Shaping an antibody interface against an AraC/XylS-type helix-turn-helix protein

The target is an AraC/XylS-type helix-turn-helix domain-containing protein from Acetobacter, and the sequence used may be just one domain of it. Its binding site is mostly helical, with aromatic side chains lying among small and polar ones. The binder is an antibody Fv, numbered sequentially along each chain. All structures and outcomes here are computed, and none is measured.

Target sequence: MLRHAGMSERSFRRHFHGETGMTWQDWIAQARLFHAANLLAEGQRVTDVAADVGYASLSAFAKAFTNLMGISPVRFRDL

Starting design: VH: QVQLQQSGPELVRPGVSVKISCKGSGYTRNLRDAHWVKQSHAESLEWIGVIDLGDGETNYNQKFKDKATMTVDISSSTAYLELARLTSEDSAIYYCARSLGSNFPFSYWGQGTLVTVSS VL: DIVMTQTPKFLLVSAGDKVTITCKASQSIGFFLTWYQQKPGQSPKLLIYYVSYRAAGVPDRFTGSGYGTDFTFTISTVQAEDLAVYFCQQTNSYPYTFGGGTKVEIK

The predicted pose of the binder on its target:
């Protein structure tokens, strides 16, 4: 999780939004999907990666990942 | 196991060109971006540019645009860096590195190629 | 170009000491901040990406924090094998740029 020293999570979320034009939650979600891509490239199981980056369902993970990366998690890992 | 193997060291006179290679092996298809990095001193890393191993598309650091030419042999997963009209300022270790795409870290690095330009 | 200012340039420490390295970007780079380790005679090695995620096999003593423009890399209890030059890098926008490096030596 990204943190700014000396700020509470709530205060950090407000500050972050004002500086970037994206919500703090949007940045967290994007960073998690970039991280997921790195884990898949290492050969980790798609189901394990989805759970590790905070998705409750594999289908939600696959949809979000495909939107960002342009291909499915399974295909990305197996390239 | 991903490995990046670079061509051997070059000792050349000023004014010539050199072409160094970086061949990927293992599971490198999702590692589409090949980067070149110049190390002039132990504490000096400079990004030269990136080439997409899928389609050959390039983005150069403007500083190196007239010095460096990046090409790729897609079928062999090999990236090339050509350095033109060498001077002593081009003496450095040149690394290739691979990433998954734009904004991704450089996950794998070649062993480096020492280029020495003798005066 | 985004200038990455890395401090300090040099640290001489004893085994077991805490090492702290700072990297400041001349403009916001979001979370696109990476730390590399380069041991003598070796290529750079990915340690931490996107500020705080450790690469596979990287020990827990290596941590990162920050956002936007101000980033910190820490070795909680430095070991003899941590002798290296450490670099930050931004991959937010082209040209990608590196910090000037921090040489860490162990007494």
């Amino acid at each position: 999780m990204l943190r700014h020293a000396g700020m509470s999570e709530r205060s950090f979320r407000r500050h972050f939004h004002g500086e970037t034009g994206m919500t703090w939650q949007d940045w967290i979600a994007q960073a998690r999907l970039f991280h997921a891509a790195n884990l898949l490239a290492e050969g980790q199981r798609v189901t394990d990666v989805a759970a590790d980056v905070g998705y409750a369902s594999l289908s939600a993970f696959a949809k979000a990942f495909t939107n960002l990366m342009g291909i499915s998690p399974v295909r990305f890992r197996d390239l | 196991q991903v490995q990046l193997q670079q061509s051997g060291p070059e000792l050349v006179r000023p004014g010539v060109s050199v072409k160094i290679s970086c061949k990927g092996s293992g599971y490198t298809r999702n590692l589409r971006d090949a980067h070149w990095v110049k190390q002039s001193h132990a504490e000096s890393l400079e990004w030269i540019g990136v080439i997409d191993l899928g389609d050959g598309e390039t983005n150069y650091n403007q500083k190196f645009k007239d010095k460096a030419t990046m090409t790729v042999d897609i079928s062999s997963s090999t990236a090339y860096l050509e350095l033109a009209r060498l001077t002593s300022e081009d003496s450095a270790i040149y690394y290739c590195a691979r990433s998954l795409g734009s904004n991704f870290p450089f996950s794998y690095w070649g062993q480096g190629t020492l280029v020495t330009v003798s005066s | 170009d985004i200038v990455m200012t890395q401090t300090p340039k040099f640290l001489l420490v004893s085994a077991g000491d805490k090492v702290t390295i700072t990297c400041k970007a001349s403009q916001s780079i979001g979370f696109f901040l990476t730390w590399y380790q380069q041991k003598p005679g070796q290529s750079p090695k990915l340690l931490i990406y996107y500020v705080s995620y450790r690469a596979a096999g990287v020990p827990d003593r290596f941590t990162g924090s920050g956002y936007g423009t101000d980033f910190t890399f820490t070795i909680s209890t430095v070991q003899a094998e941590d002798l290296a030059v450490y670099f930050c890098q931004q991959t937010n926008s082209y040209p990608y740029t590196f910090g000037g490096g921090t040489k860490v030596e162990i007494k």

At the outset, the light chain covers target Trp27, Phe34 and His35, while the heavy chain extends from Phe34 past Ala41 to the target's C-terminus. Each trial modifies the incumbent, the best design so far, and is compared with it.

Trial 1 makes heavy-chain Leu100Arg/Phe104Leu in CDR-H3. Leu100 rests against target Ala37, Asn38, Ala41 and Phe76, and Phe104 against Phe34, Ala37 and Met69. The variant ranks far worse and yields no reliable model of the complex. Putting a charge on a largely nonpolar patch and removing an aromatic ring could each be responsible.

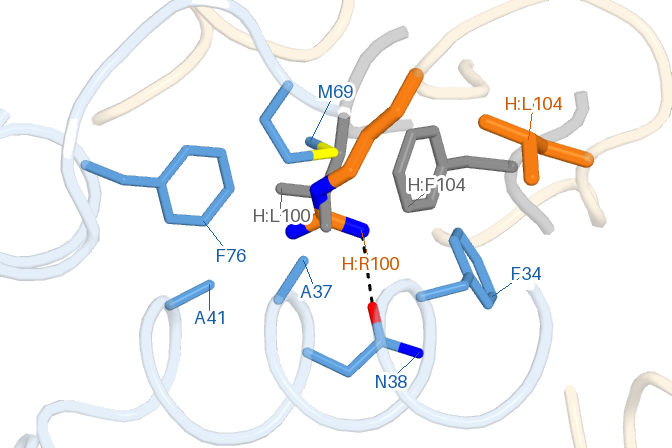
Heavy-chain Leu100Arg/Phe104Leu near target Phe34, Ala37, Ala41 and Phe76, with old side chains gray, new ones orange and target residues blue. Only one of the repeated predictions is pictured each time, with dashes for its possible hydrogen bonds; the description keeps to bonds found in a majority of the models.

Trial 2, light-chain Phe32Leu, replaces a CDR-L1 ring that touches target Phe34. It is predicted to be damaging, and the binder's placement becomes uncertain. Leucine is still hydrophobic, so the contact probably depends on the size or flat face of the ring.

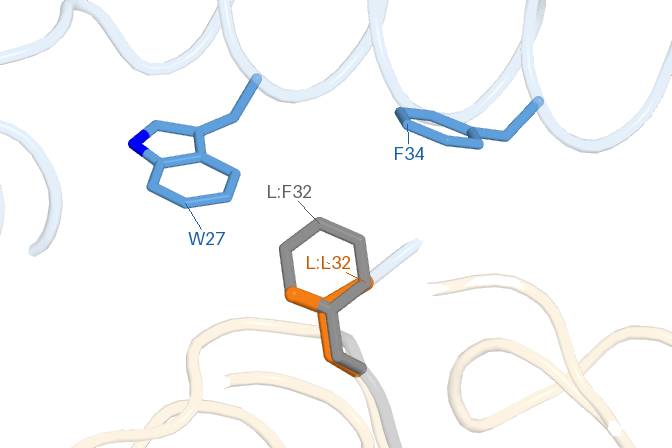
Light-chain Phe32Leu near target Trp27 and Phe34.

In trial 3, heavy-chain Pro105Tyr/Ser107His changes two CDR-H3 residues that only graze target Asn38. The pair comes out far behind in the prediction, without a dependable pose. Such faint contacts do not explain the result, though proline may help hold the loop in shape.

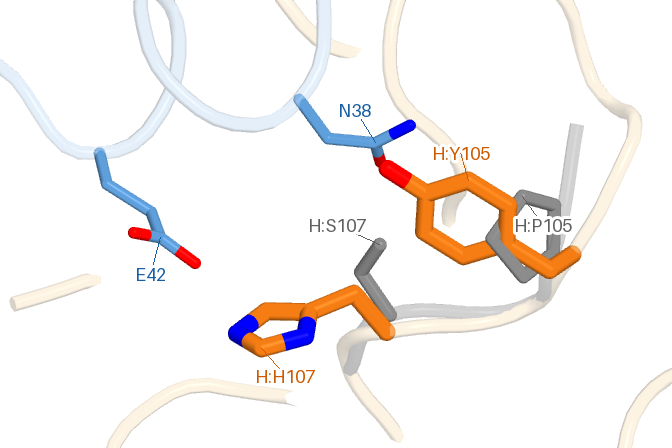
Heavy-chain Pro105Tyr/Ser107His near target Asn38 and Glu42.

Trial 4 tests light-chain Tyr50Leu in CDR-L2, where the tyrosine also lies against target Phe34. The substitution is predicted to be tolerated, and the incumbent stays. Leucine keeps that contact and adds target His35, suggesting that this position needs no ring.

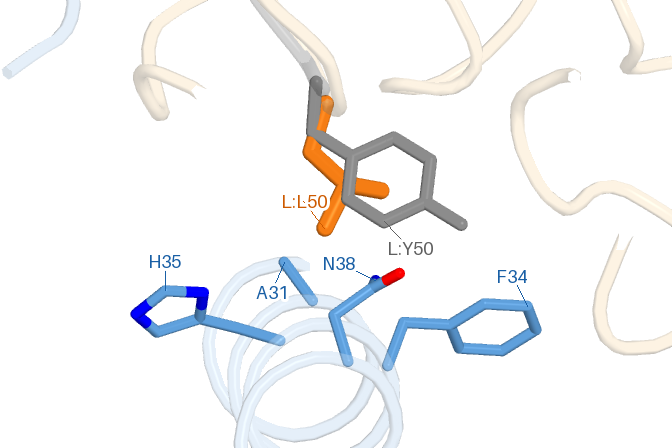
Light-chain Tyr50Leu beside target Ala31, Phe34 and His35.

Trial 5 makes heavy-chain Gly54Ser at a CDR-H2 position with no consistent target contact. It ranks better and becomes the incumbent. Serine makes no lasting contact either, so the interface offers no direct explanation. Replacing a flexible glycine may steady the loop.

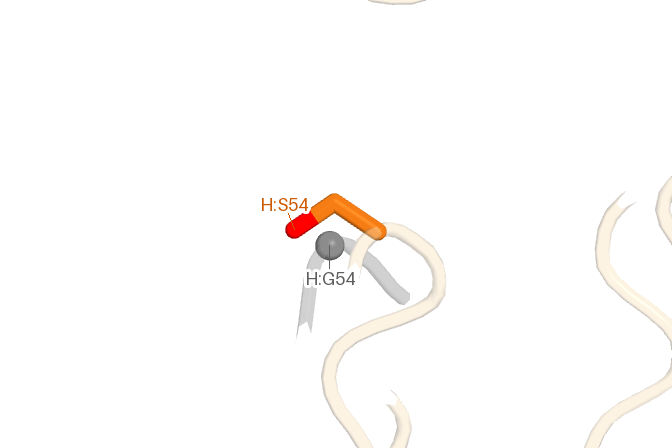
Heavy-chain Gly54Ser, with no target residue close enough to draw.

Trial 6 combines heavy-chain Arg29His/Asn30Trp with light-chain Tyr53Gln. Arg29, in CDR-H1, touches target Leu79. Asn30 touches target Ala41 and Leu79 and hydrogen-bonds to the Phe76 backbone, while Tyr53, in CDR-L2, lies on target His35. The combination is predicted to be severely damaging, leaving no trustworthy pose. Tryptophan may crowd the target's tail, but any of the three could be at fault.

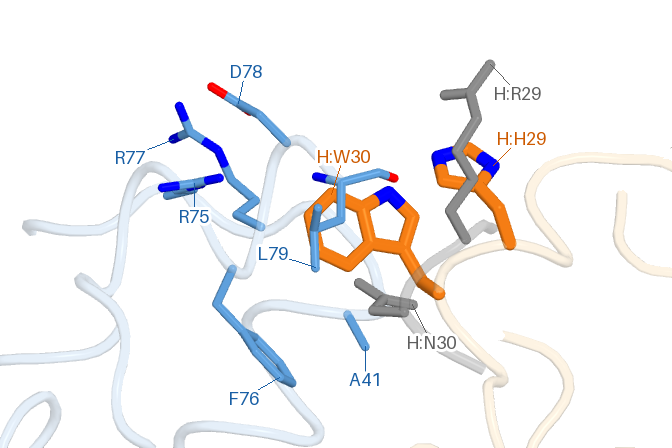
Heavy-chain Arg29His/Asn30Trp near target Ala41, Phe76 and Leu79.

Trial 7, heavy-chain Asn30Lys/Ser107Arg, alters the same backbone-bonding asparagine and the serine at the edge of target Asn38. The variant ranks level with the incumbent and is not kept. Lys30 hydrogen-bonds to the backbone of target Arg77 and Leu79, and Arg107 forms a salt bridge with target Glu42. These gains may merely offset the lost bond and the cost of taking charges out of water.

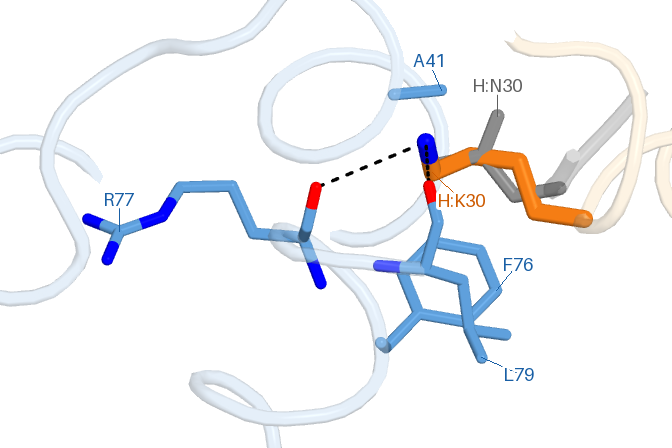
Heavy-chain Asn30Lys beside target Ala41, Phe76, Arg77 and Leu79.

Trial 8 makes heavy-chain Asn30Lys/Leu100Tyr, pairing the lysine with a replacement for the leucine on target Ala37, Asn38, Ala41 and Phe76. The prediction is essentially unchanged, so the incumbent stands. Lys30 again bonds to the target Arg77 backbone, but Tyr100 touches only Ala41. Heavy-chain Phe104 also leaves target Phe34, and light-chain Tyr67 loses a hydrogen bond to target His15. The contacts do not explain why these losses cost so little.

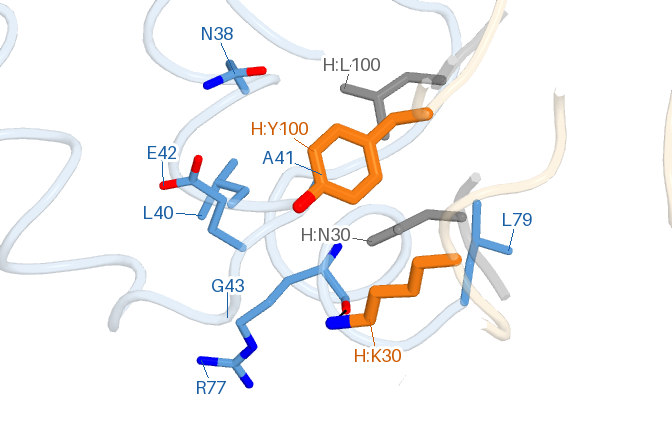
Heavy-chain Asn30Lys/Leu100Tyr near target Ala41, Glu42 and Arg77.

In trial 9, light-chain Gly30Asn adds a side chain where CDR-L1 just brushes target Trp27. It is predicted to be neutral and is set aside. The asparagine hydrogen-bonds to Trp27, and light-chain Val51 now touches that residue too, but light-chain Tyr67 loses its bond to target His15. The gains and the loss may cancel.

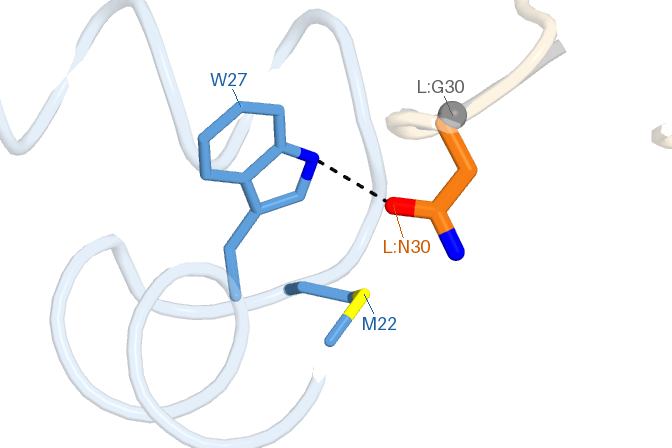
Light-chain Gly30Asn beside target Met22 and Trp27.

Trial 10 tests heavy-chain Leu100Phe alone, on the patch around target Ala37 and Ala41. This variant is predicted to bind worse. The ring keeps target Asn38 and Ala41 but loses Ala37 and Phe76, while heavy-chain Arg29 gains a bond to the target Leu79 backbone. A rigid ring seems to follow this surface less closely than branched leucine does, and phenylalanine has no polar group with which to compensate.

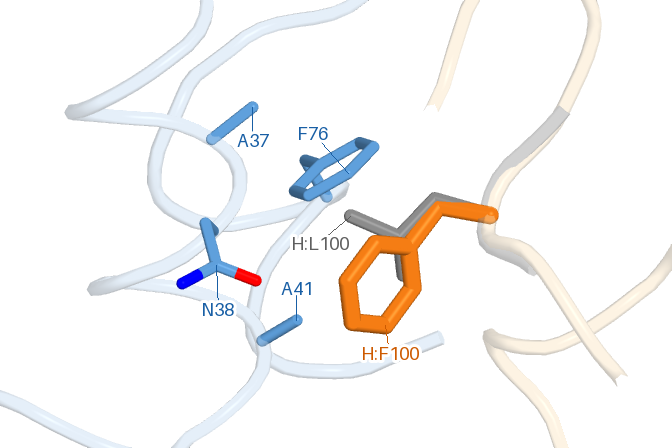
Heavy-chain Leu100Phe beside target Ala37, Asn38, Ala41 and Phe76.

Trial 11, light-chain Tyr50Asn, swaps the ring on target Phe34 for a small polar group. It is predicted to be tolerated, without displacing the incumbent. Asn50 hydrogen-bonds to the backbone of target Ala31, and light-chain Ser28 to that of target Glu19. Position 50 appears to accept quite different chemistries.

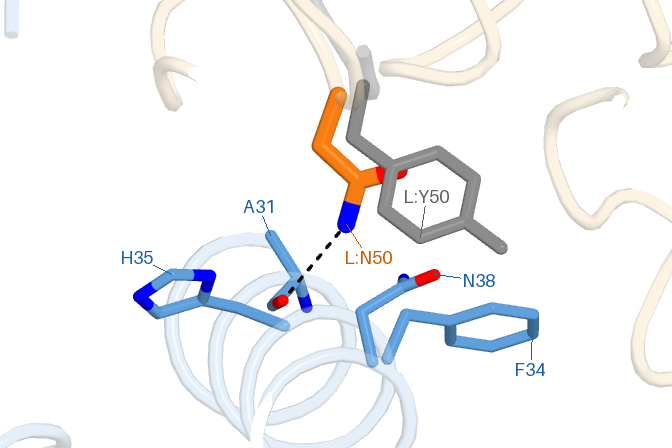
Light-chain Tyr50Asn beside target Ala31, Phe34 and His35.

Trial 12 joins heavy-chain Asn30Lys to light-chain Tyr50Val, changing the residues that meet the target Phe76 backbone and Phe34, respectively. The pair comes out ahead in the prediction, and both are carried forward. Lys30 lies along target Ala41, Phe76, Arg77 and Leu79, bonding to the backbone of the last two, while Val50 settles on target Ala31. Lysine's long, amine-tipped chain plausibly suits the target's tail. Its earlier pairings brought no gain, however, and valine is untested alone, so neither can take sole credit.

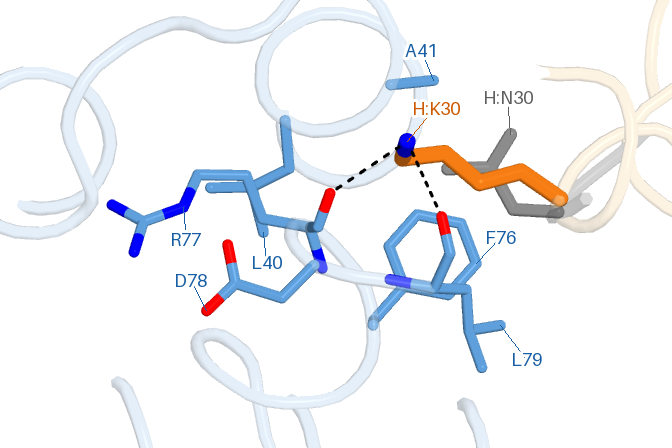
Heavy-chain Asn30Lys beside target Ala41, Phe76, Arg77 and Leu79.

Trial 13 makes heavy-chain Leu100Tyr/Ser107Arg, replacing the leucine on the target's Ala37 and Ala41 patch and the serine near target Asn38. The pair is predicted to be advantageous and gives a new incumbent. The binder shifts, and Tyr100 touches target Ala41 and hydrogen-bonds to Glu42. Arg107 forms a salt bridge with that same glutamate and a hydrogen bond with target Asn38. Heavy-chain Phe104 gains target Asn38, and light-chain Val50 and Tyr67 gain target Phe34 and Trp24, respectively, while CDR-H1 loosens its hold on the tail. Neither substitution brought an improvement in its earlier pairing with Lys30, so their joint grip on Glu42 may be what matters, although the background has also changed.

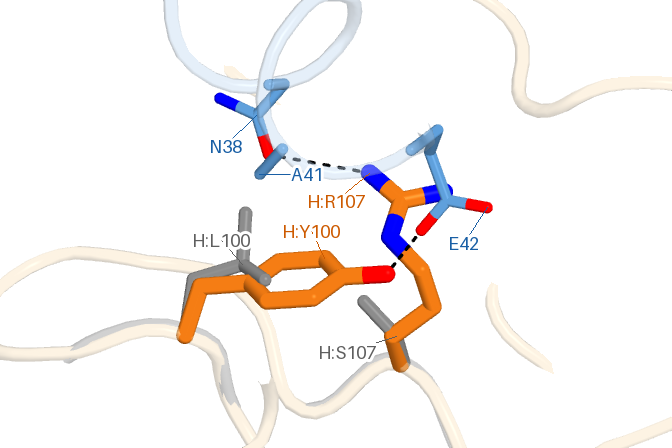
Heavy-chain Leu100Tyr/Ser107Arg beside target Asn38, Ala41 and Glu42.

Trial 14 tests heavy-chain Lys30Ile/Phe104Leu. Lys30 bonds to the target Arg77 backbone, and Phe104 now contacts target Phe34, Ala37, Asn38 and Phe76. The variant ranks far worse, and no convincing pose emerges. Isoleucine's side chain cannot hydrogen-bond, and leucine covers less surface than phenylalanine. Phe104Leu also features in trial 1, which casts suspicion on it without isolating it.

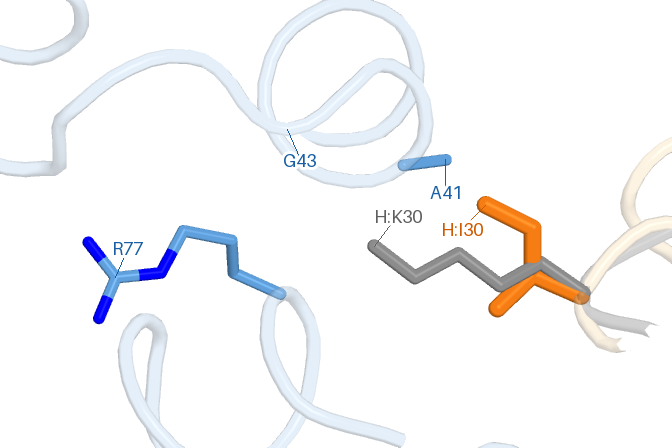
Heavy-chain Lys30Ile near target Ala41, Gly43 and Arg77.

In trial 15, heavy-chain Phe106Met changes a CDR-H3 residue with no regular target contact. The two designs rank about equally, and phenylalanine is retained. Methionine also stays off the target, and may simply fill the same hydrophobic role within the antibody.

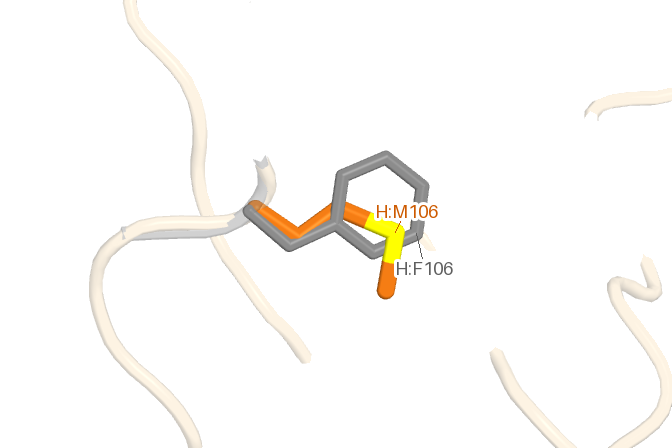
Heavy-chain Phe106Met, with no target residue close enough to draw.

Trial 16 combines heavy-chain Tyr100Leu with light-chain Phe32Gly, replacing the tyrosine bonded to target Glu42 and the ring on target Phe34. The result falls far behind in the prediction. The pose moves and Leu100 recovers its original contacts, but Gly32 has no steady partner. Heavy-chain Arg107 no longer packs against Glu42, and light-chain Val50 leaves Phe34. Since leucine at 100 served earlier incumbents and Phe32Leu alone ranked worse, the missing ring probably contributes, perhaps alongside the weaker hold on Glu42.

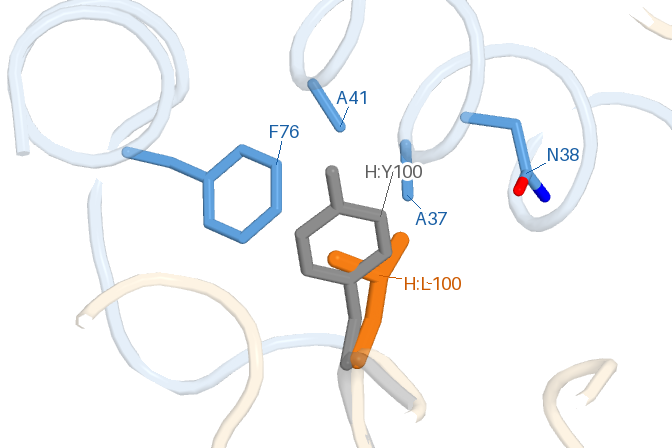
Heavy-chain Tyr100Leu beside target Ala37, Asn38, Ala41 and Phe76.

Trial 17 brings together heavy-chain Asp55Asn and light-chain Ser28Leu/Gly30Asn. Asp55, in CDR-H2, and Ser28, in CDR-L1, have no stable target contacts, and Gly30 only skims target Trp27. The variant is predicted to bind better, and all three are kept. Leu28 packs against target Thr20, Asn30 hydrogen-bonds to target Trp27, and Asn55 remains out of contact. A wider CDR-L1 footprint is a plausible reason. Gly30Asn alone was neutral in an earlier background, though, and the individual contributions are unresolved.

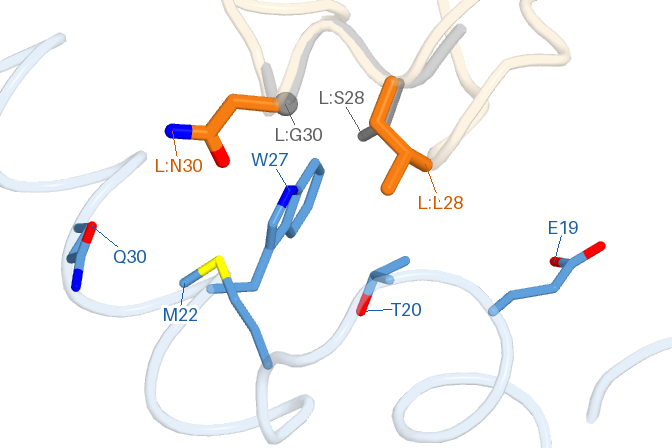
Light-chain Ser28Leu/Gly30Asn beside target Thr20, Met22 and Trp27.

This incumbent is the best design overall, ranking far better than the start, with a confidently predicted interface. It carries heavy-chain Asn30Lys/Gly54Ser/Asp55Asn/Leu100Tyr/Ser107Arg and light-chain Ser28Leu/Gly30Asn/Tyr50Val.

Final design: VH: QVQLQQSGPELVRPGVSVKISCKGSGYTRKLRDAHWVKQSHAESLEWIGVIDLSNGETNYNQKFKDKATMTVDISSSTAYLELARLTSEDSAIYYCARSYGSNFPFRYWGQGTLVTVSS VL: DIVMTQTPKFLLVSAGDKVTITCKASQLINFFLTWYQQKPGQSPKLLIYVVSYRAAGVPDRFTGSGYGTDFTFTISTVQAEDLAVYFCQQTNSYPYTFGGGTKVEIK

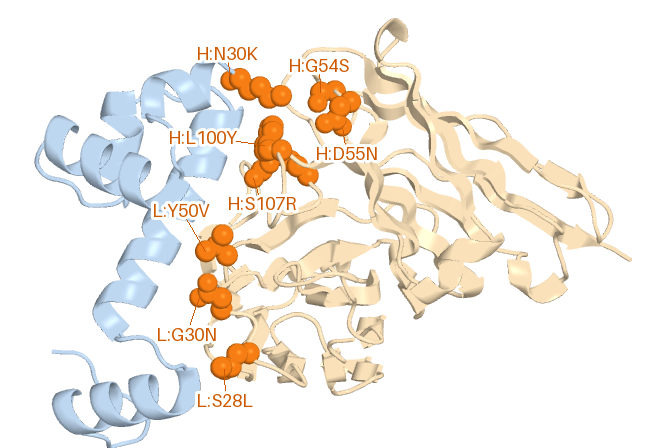
The whole final complex, with the target pale blue, the binder pale orange and side chains that differ from the start as orange spheres.

For this target, the predictions favor an aromatic core around Phe34, supplied by light-chain Phe31 and Phe32 and heavy-chain Phe104. Light-chain Tyr49 and Tyr53 cover neighboring target His35, and Tyr67 meets target Phe12, Phe16 and Trp27, although these tyrosines are never varied alone. Light-chain position 50 is permissive, with compact valine in the best design.

Around that core, the predictions favor heavy-chain Tyr100 and Arg107 together as partners for target Glu42, and a hydrogen-bond donor such as lysine at heavy-chain 30 for the target's C-terminal backbone. At the opposite edge, the favored combination has hydrophobic light-chain Leu28 on target Thr20 and polar Asn30 at target Trp27. Heavy-chain Ser54 is preferred despite lying outside the interface. The predictions argue against shrinking light-chain Phe32 or placing phenylalanine at heavy-chain 100. Less certainly, because they appear only in combinations, they disfavor shrinking heavy-chain Phe104, replacing Pro105, and putting arginine at heavy-chain 100 or a bulky hydrophobe at heavy-chain 30.